# Minibinder mutants against a DUF721 domain-containing protein from Chromatiales

Target sequence: MLAGNDLSQLVLRAREAGELDARVRTLLPDELAAHVTGAVLHEHTVVILADSAAWATRIRFHAPELVARLAPRYDGAVTRVHVKVRPTR

Starting binder sequence: SLEDYSDEEIEEILDAVENYLLTMLAVLEDDEEFPPSPEIRRKIRELKEILEIVKELKRRQREKNQ

Computed backbone of the complex, before any changes:
């Protein structure tokens, strides 16, 4: 059951994930950014969801640069980028 | 407080929350990088329950906005 405090924390986390998603899209070429469907920071990994395996493969090529560009923004909390394909249904 | 938001803003918040929950579930389920412990399995169940609540809230908000 959701209490008021739990809902507020959920909204905060959703906002943080949306900000991360936007930042990832900014750091990628526009063509690749269009195929990012979500991003979250989980532990020390930024997980990026792509809408197909082909797009995920191309985005993975940028993972080292994304780590380098994101790590300073998150006080060193980002040490890895992992790209997954968003599950259908 | 949700009473301070317009109906359109509430729908946007619920969409953002749904997307976050779907993204976290994709991370936690069958993730080679983060294999499920009993604690993670419990978290997955919790997130799925919350996701169903959010889906229902979105349905009600869309009916209100009609």
């Amino acid at each position: 059951m959701l209490a008021g405090n739990d809902l507020s924390q959920l909204v905060l986390r959703a906002r943080e994930a949306g900000e991360l998603d936007a930042r990832v899209r900014t750091l990628l070429p526009d063509e690749l950014a269009a195929h990012v469907t979500g991003a979250v920071l989980h532990e020390h990994t930024v997980v990026i969801l792509a809408d197909s395996a082909a797009w995920a493969t191309r985005i993975r090529f940028h993972a080292p640069e994304l780590v380098a560009r994101l790590a300073p923004r998150y006080d060193g909390a980002v040490t890895r980028v992992h790209v997954k394909v968003r599950p259908t249904r | 407080s949700l009473e301070d938001y317009s109906d359109e803003e509430i729908e946007e918040i619920l969409d953002a929350v749904e997307n976050y929950l779907l993204t976290m579930l994709a991370v936690l389920e069958d993730d080679e990088e983060f294999p499920p412990s009993p604690e993670i399995r419990r978290k997955i169940r919790e997130l799925k329950e919350i996701l169903e609540i959010v889906k229902e809230l979105k349905r009600r908000q869309r009916e209100k906005n009609q």

All structures and changes in binding described here are computed predictions rather than measurements.

## Leucine in place of Val17, phenylalanine in place of Val27

These mutations are predicted to hurt binding badly relative to the template, the best binder so far. Both enlarge side chains on the binder's first helix. Residue 17 still meets the target's Leu10, Val11 and Ala14, and residue 27 its His42 and Val47, but binder Tyr20 loses target Leu10. The extra bulk may fit poorly.

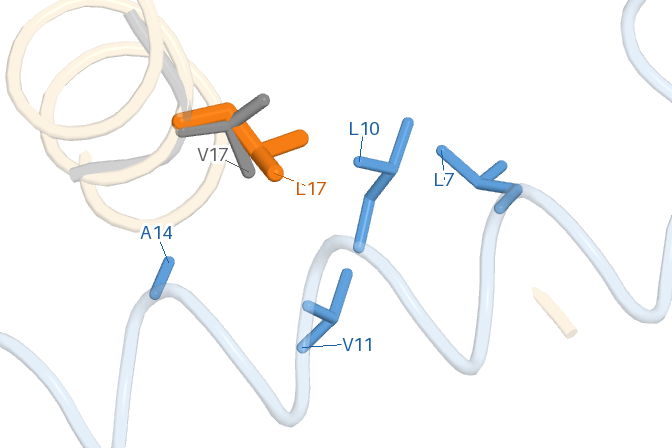
Leucine in place of Val17 near target Leu10, Val11 and Ala14, with the old side chain gray, the new one orange and target residues blue. In every panel, a dashed line is a polar contact in that particular model; the text goes by what most predictions agree on, which may be fewer bonds.

## Isoleucine in place of Asn19, methionine in place of Tyr20

Placed in the template, this pair shifts predicted binding sharply for the worse, leaving no reliable pose. Asn19 only grazes the target, whereas Tyr20 lies against its helical Leu10, Arg13, Ala14 and Ala17 and its strand residue Val40. Flexible methionine may be a poor substitute for that broad ring.

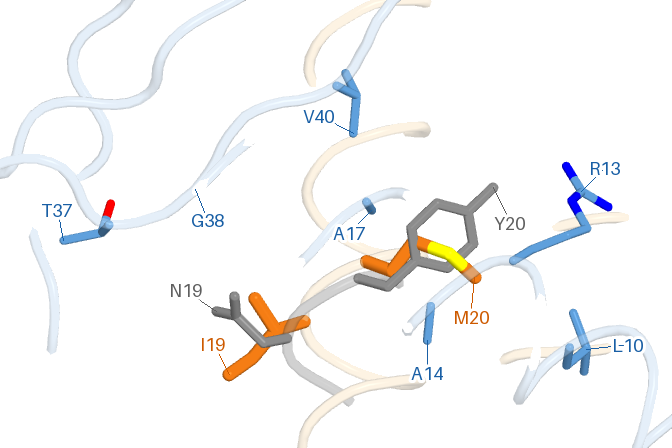
Isoleucine in place of Asn19 and methionine in place of Tyr20, with target Arg13, Ala14, Thr37 and Val40.

## Phenylalanine in place of Tyr20, histidine in place of Thr23

With these mutations present, modelled binding appears greatly diminished. Phe20 keeps the tyrosine's contacts except target Leu10. His23 keeps target Leu49 but gives up threonine's packing on Ala39 and Val40 and its hydrogen bond to Arg86. Either the missing tyrosine hydroxyl or the bulkier residue 23 could be responsible.

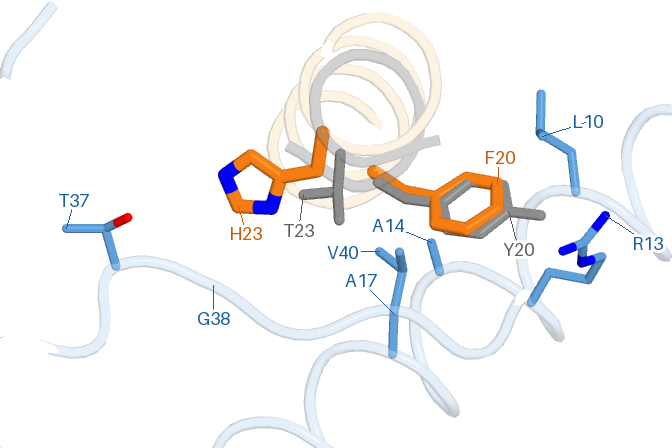
Phenylalanine in place of Tyr20 and histidine in place of Thr23, with target Leu10, Ala14 and Val40.

## Aspartate in place of Tyr20, aspartate in place of Leu21, tryptophan in place of Met24

This mutant's predicted binding is far weaker than the template's, and its pose is uncertain. Carboxylates replace side chains facing the target's Leu10, and a large ring replaces the methionine resting on its Val40. Both charge and crowding could disrupt this largely nonpolar patch.

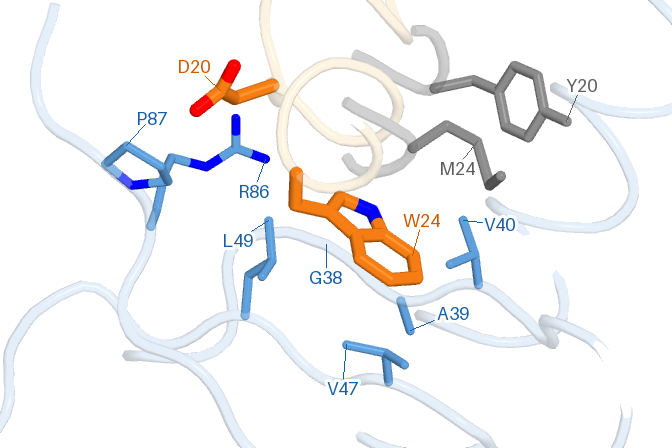
Aspartate in place of Tyr20 and tryptophan in place of Met24, laid onto the earlier pose, with target Val40, Val47 and Leu49.

## Valine in place of Tyr20, phenylalanine in place of Leu22, isoleucine in place of Glu33

Given these mutations, the binder is expected to fall far short of the template. Val20 reaches only the target's Ala14 and Ala17. Phe22 settles against target Arg86, while Ile33, in the binder's loop, trades a salt bridge with target Arg80 for packing on Val47 and Lys84. The added packing apparently cannot offset the losses.

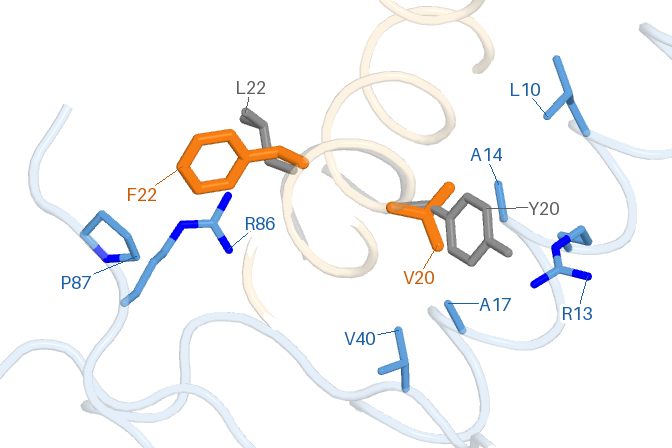
Valine in place of Tyr20 and phenylalanine in place of Leu22, with target Ala14, Ala17 and Arg86.

## Proline in place of Leu2, proline in place of Ala26, valine in place of Leu28

This set is likely a setback for predicted binding. Near the binder's N-terminus, Pro2 loses target Leu7. Pro26 gives up alanine's packing on target Leu49 and Pro87 and, lacking a backbone NH, may distort the first helix. Val28 loses a faint contact with target His42.

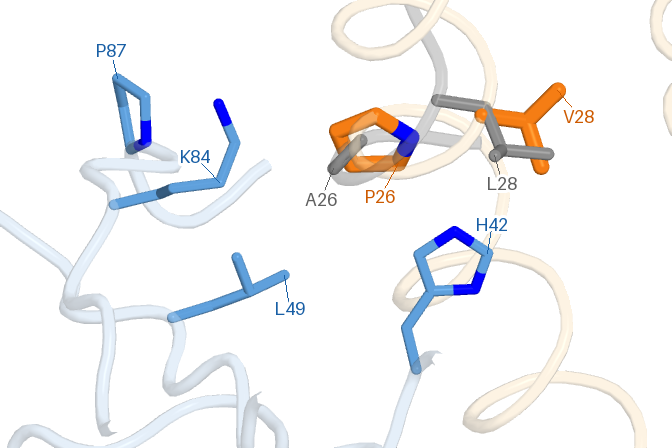
Proline in place of Ala26 and valine in place of Leu28, with target His42, Leu49 and Pro87.

## Aspartate in place of Thr23, aspartate in place of Glu29

These mutations are predicted to help binding, and both enter the template. Asp23 loses the target's Ala39 and Val40 but keeps Leu49 and turns the hydrogen bond with Arg86 into a salt bridge. Where Glu29 had no stable partner, Asp29 touches target Pro87 and forms a backbone hydrogen bond with Lys84, as binder Ala26 now does too. A short acid plausibly suits this basic edge, though neither mutation is tested alone.

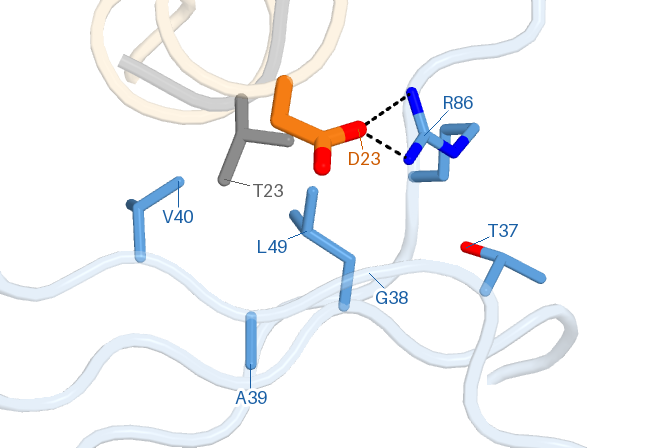
Aspartate in place of Thr23, with target Val40, Leu49 and Arg86.

## Aspartate in place of Tyr5, glutamate in place of Tyr20, tyrosine in place of Val27

In the template, this combination shifts modelled binding very unfavorably, and no dependable pose emerges. Tyr5 only brushes target Arg15, so the other sites are likelier causes. Glu20 puts charge where a ring covered nonpolar surface, and Tyr27 adds bulk over target Val47.

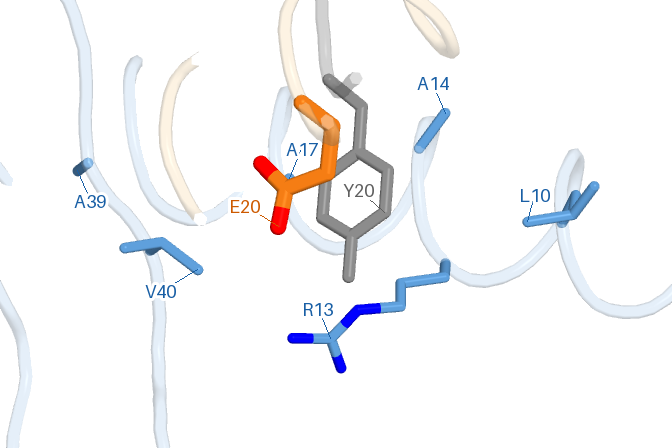
Glutamate in place of Tyr20, with target Leu10, Arg13, Ala14 and Val40.

## Valine in place of Tyr20, glutamine in place of Ala26, valine in place of Glu49

In their presence, predicted binding appears much reduced, and the mutant cannot be placed with confidence. Glu49, on the binder's second helix, has no lasting target contact to lose. Valine again removes the ring at 20, and glutamine may crowd alanine's spot against target Leu49 and Pro87.

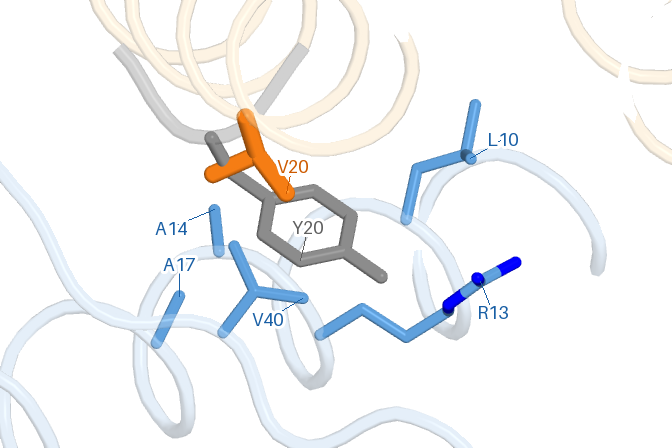
Valine in place of Tyr20, with target Leu10, Arg13, Ala14 and Ala17.

## Isoleucine in place of Met24, asparagine in place of Ala26

Here the computed interaction is weaker than the template's. Shorter, branched Ile24 only grazes target Val40. Asn26 keeps the backbone hydrogen bond to target Lys84 but exchanges Leu49 and Pro87 for Arg86, and binder Asp29 loses its own bond to Lys84. Looser nonpolar packing may explain the decline.

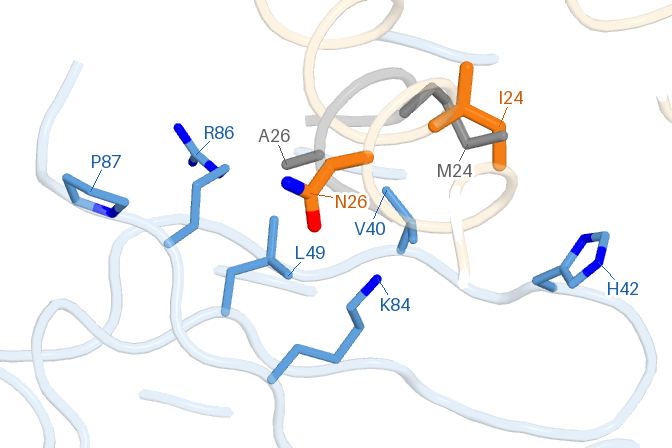
Isoleucine in place of Met24 and asparagine in place of Ala26, with target Val40, Leu49, Lys84 and Arg86.

## Alanine in place of Glu33, alanine in place of Glu39, methionine in place of Leu57

Given this set, the mutant is expected to surpass the template in binding, and it becomes the new template. Glu33 has no steady partner by this stage, whereas Ala33 rests on target His82 and makes a backbone hydrogen bond with Arg80. Binder Asp30 gains target Lys84, and binder Phe34 gains His42 and Val47, although Tyr20 loses target Val40. On the second helix, Ala39 makes no stable contact and Met57 just reaches target Leu7. A better-seated binder loop is a plausible explanation.

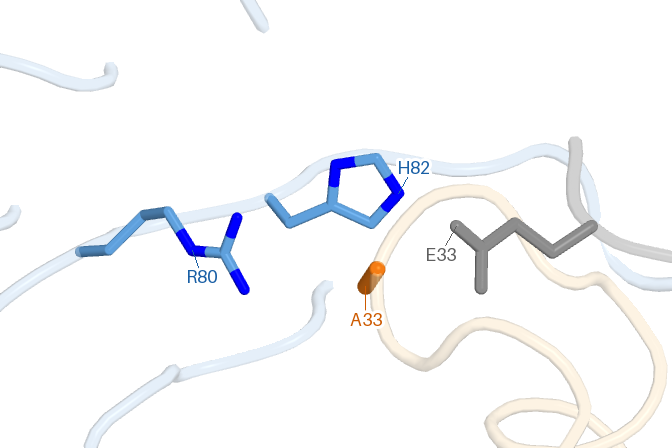
Alanine in place of Glu33, with the old binder laid onto the new pose beside target Arg80 and His82.

## Glutamine in place of Leu2, phenylalanine in place of Ala16, glutamate in place of Met57

Together these are likely a step back in predicted binding. Phe16 gains packing on the target's Ala14 and Arg15, but Gln2 loses its Leu7, and Glu57 only skims its N-terminus. Binder Ile13 and Ile50 also lose target Val11 and Leu2, respectively. Polar replacements may loosen this hydrophobic end of the interface.

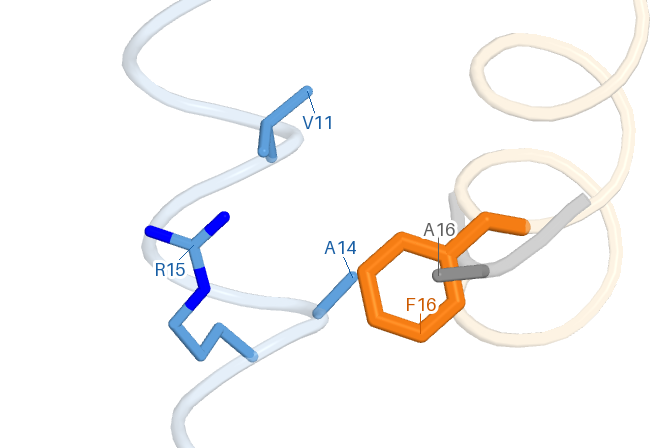
Phenylalanine in place of Ala16, with target Val11, Ala14 and Arg15.

## Tyrosine in place of Asp23, leucine in place of Met24

This pair is predicted to harm binding severely. Tyr23 lies against target Leu49 and Arg86 and hydrogen bonds to the Thr37 backbone, but the salt bridge is gone. Leu24 keeps target His42 and loses Val40. The charge at 23 and methionine's reach may both matter.

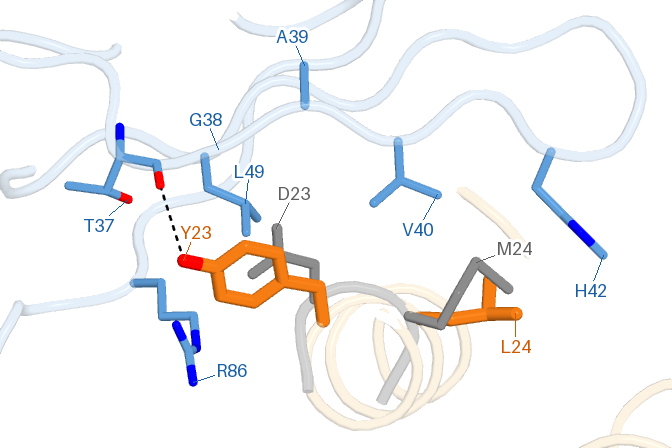
Tyrosine in place of Asp23 and leucine in place of Met24, with target Thr37, Val40, His42 and Arg86.

## Alanine in place of Val27, glycine in place of Asp30

Placed in the template, these leave predicted binding about where it was and are not kept. Ala27 retains target Val47, loses Val40 and gains a backbone hydrogen bond with Lys84, while binder Tyr20 regains Val40. Gly30 and binder Ala33 lose their target contacts, and Phe34 loses target His42. Gains and losses may cancel.

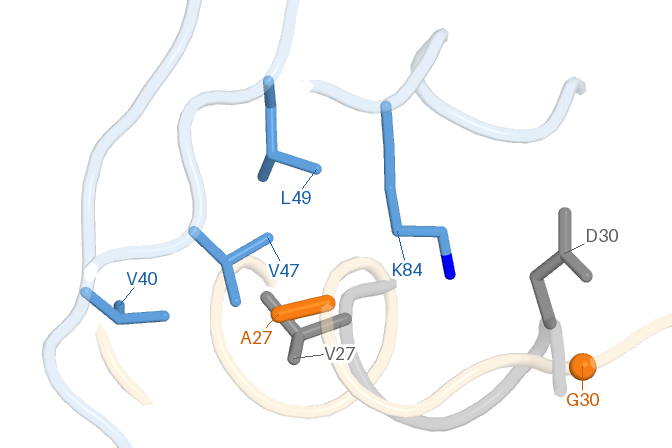
Alanine in place of Val27 and glycine in place of Asp30, with target Val40, Val47 and Lys84.

## Threonine in place of Tyr20, serine in place of Asp30, alanine in place of Val54

With these present, modelled binding appears heavily diminished. Thr20 keeps target Arg13 and Ala14 but misses Ala17, and binder Met24 loses target Val40 and His42. Ser30 hydrogen bonds to target Lys84, while Ala54 loses a marginal contact with target Leu2. Shrinking residue 20 may unsettle the neighboring packing.

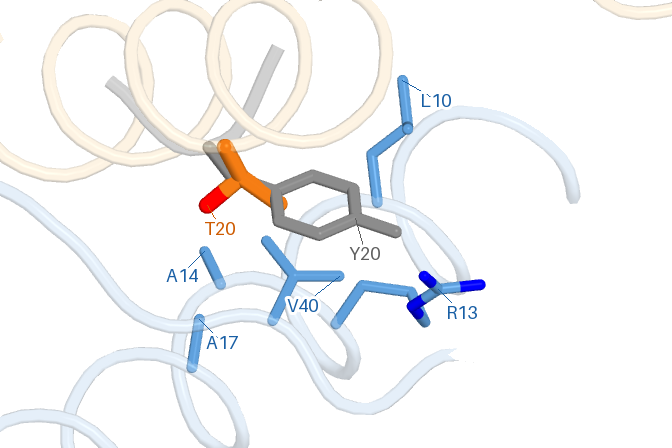
Threonine in place of Tyr20, with target Arg13, Ala14 and Ala17.

## Valine in place of Leu22, aspartate in place of Val27, glycine in place of Ala33

This mutant is predicted to bind far more weakly than the template. Val22 stays peripheral. Asp27 gains a hydrogen bond to target His42 and a salt bridge with Lys84, but holds a charge against nonpolar Val47. Gly33 loses target Arg80 and His82, and binder Phe34 loses target His42 and Val47. The new polar bonds may not repay partial burial of a charge and a looser loop.

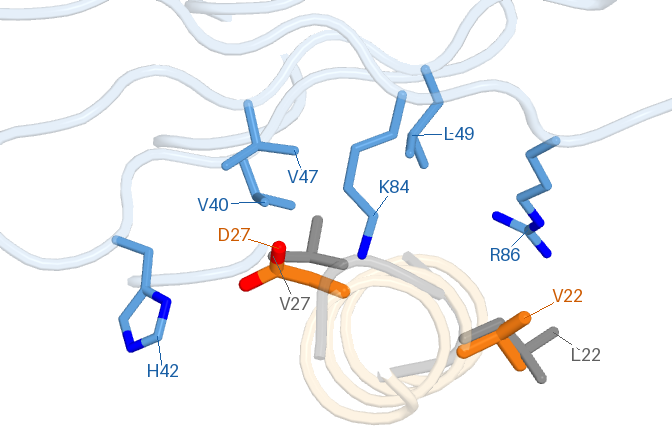
Valine in place of Leu22 and aspartate in place of Val27, with target His42, Val47, Lys84 and Arg86.

## Valine in place of Ile10, serine in place of Asp31, histidine in place of Ile50

Given these mutations, binding is expected to exceed the template's, and all are carried forward. Residues 10 and 31 make no stable target contact before or after. On the second helix, His50 keeps target Leu2 and also reaches Leu10. Binder Asn19 gains a hydrogen bond to target Arg89, and Tyr20 recovers target Val40. The ring's wider coverage may help, but its contribution is not isolated.

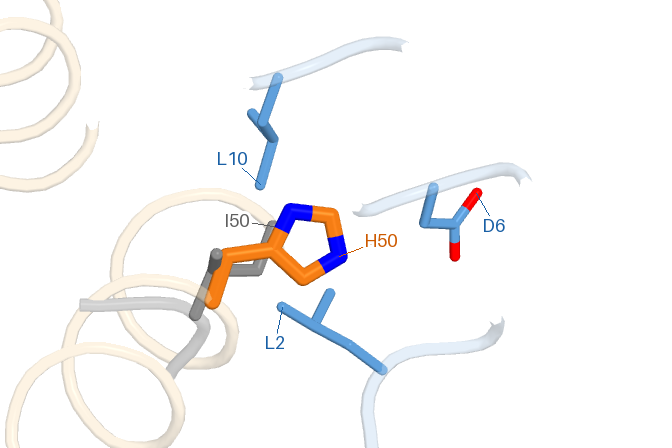
Histidine in place of Ile50, with target Leu2, Asp6 and Leu10.

## Isoleucine in place of Val17, glutamine in place of Leu22, aspartate in place of Glu32

This set is likely a wash for predicted binding, so the template stands. Ile17 covers the target's Leu10 and Val11 as valine does, and Asp32 still just brushes its His82. Gln22 and binder Asn19 lose target Arg89, perhaps balanced by binder Ala26 and Val27 gaining target Leu49.

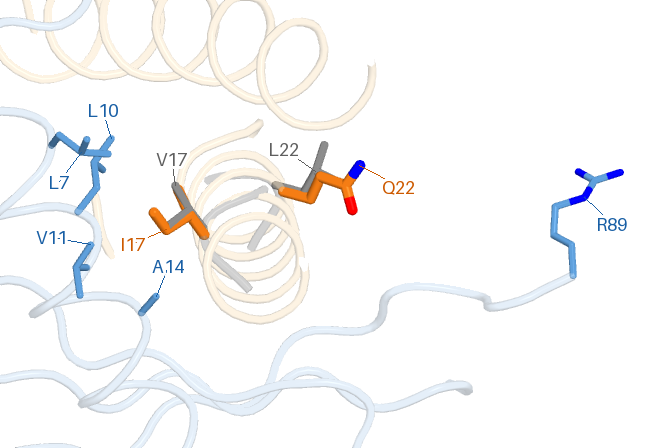
Isoleucine in place of Val17 and glutamine in place of Leu22, with target Leu10, Val11 and Arg89.

## Final design and the target's preferences

The best design is the last template, carrying Val10, Asp23, Asp29, Ser31, Ala33, Ala39, His50 and Met57. It is predicted to bind far better than the starting binder, with a confidently modelled interface.

Final sequence: SLEDYSDEEVEEILDAVENYLLDMLAVLDDSEAFPPSPAIRRKIRELKEHLEIVKEMKRRQREKNQ

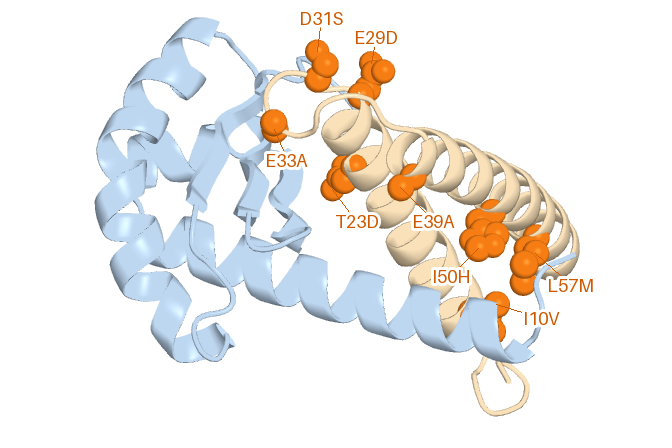
The final complex, with the target pale blue, the binder pale orange and side chains that differ from the start as orange spheres.

The predictions favor keeping binder Tyr20 across the target's Arg13, Ala14, Ala17 and Val40. Every mutant replacing it fares far worse, though each carries other mutations too. Along the target's N-terminal region, they favor nonpolar binder residues at 2, 13 and 53, valine or isoleucine at 17, and histidine at 50.

Over the target's strands, they favor binder Met24, alanine at 26, a small nonpolar residue at 27, and a loop that seats Ala33 on target His82 and Phe34 on target His42, Thr45 and Val47. At the basic edge, they favor binder Asp23 paired with target Arg86 and Arg89, with Asn19 also bonding to Arg89.

The changes to avoid, as far as these combined mutants show, are rings at binder positions 23 and 27, charge at 20 or 27, proline or larger side chains at 26, and loss of the nonpolar contacts made by Leu2 and Met24.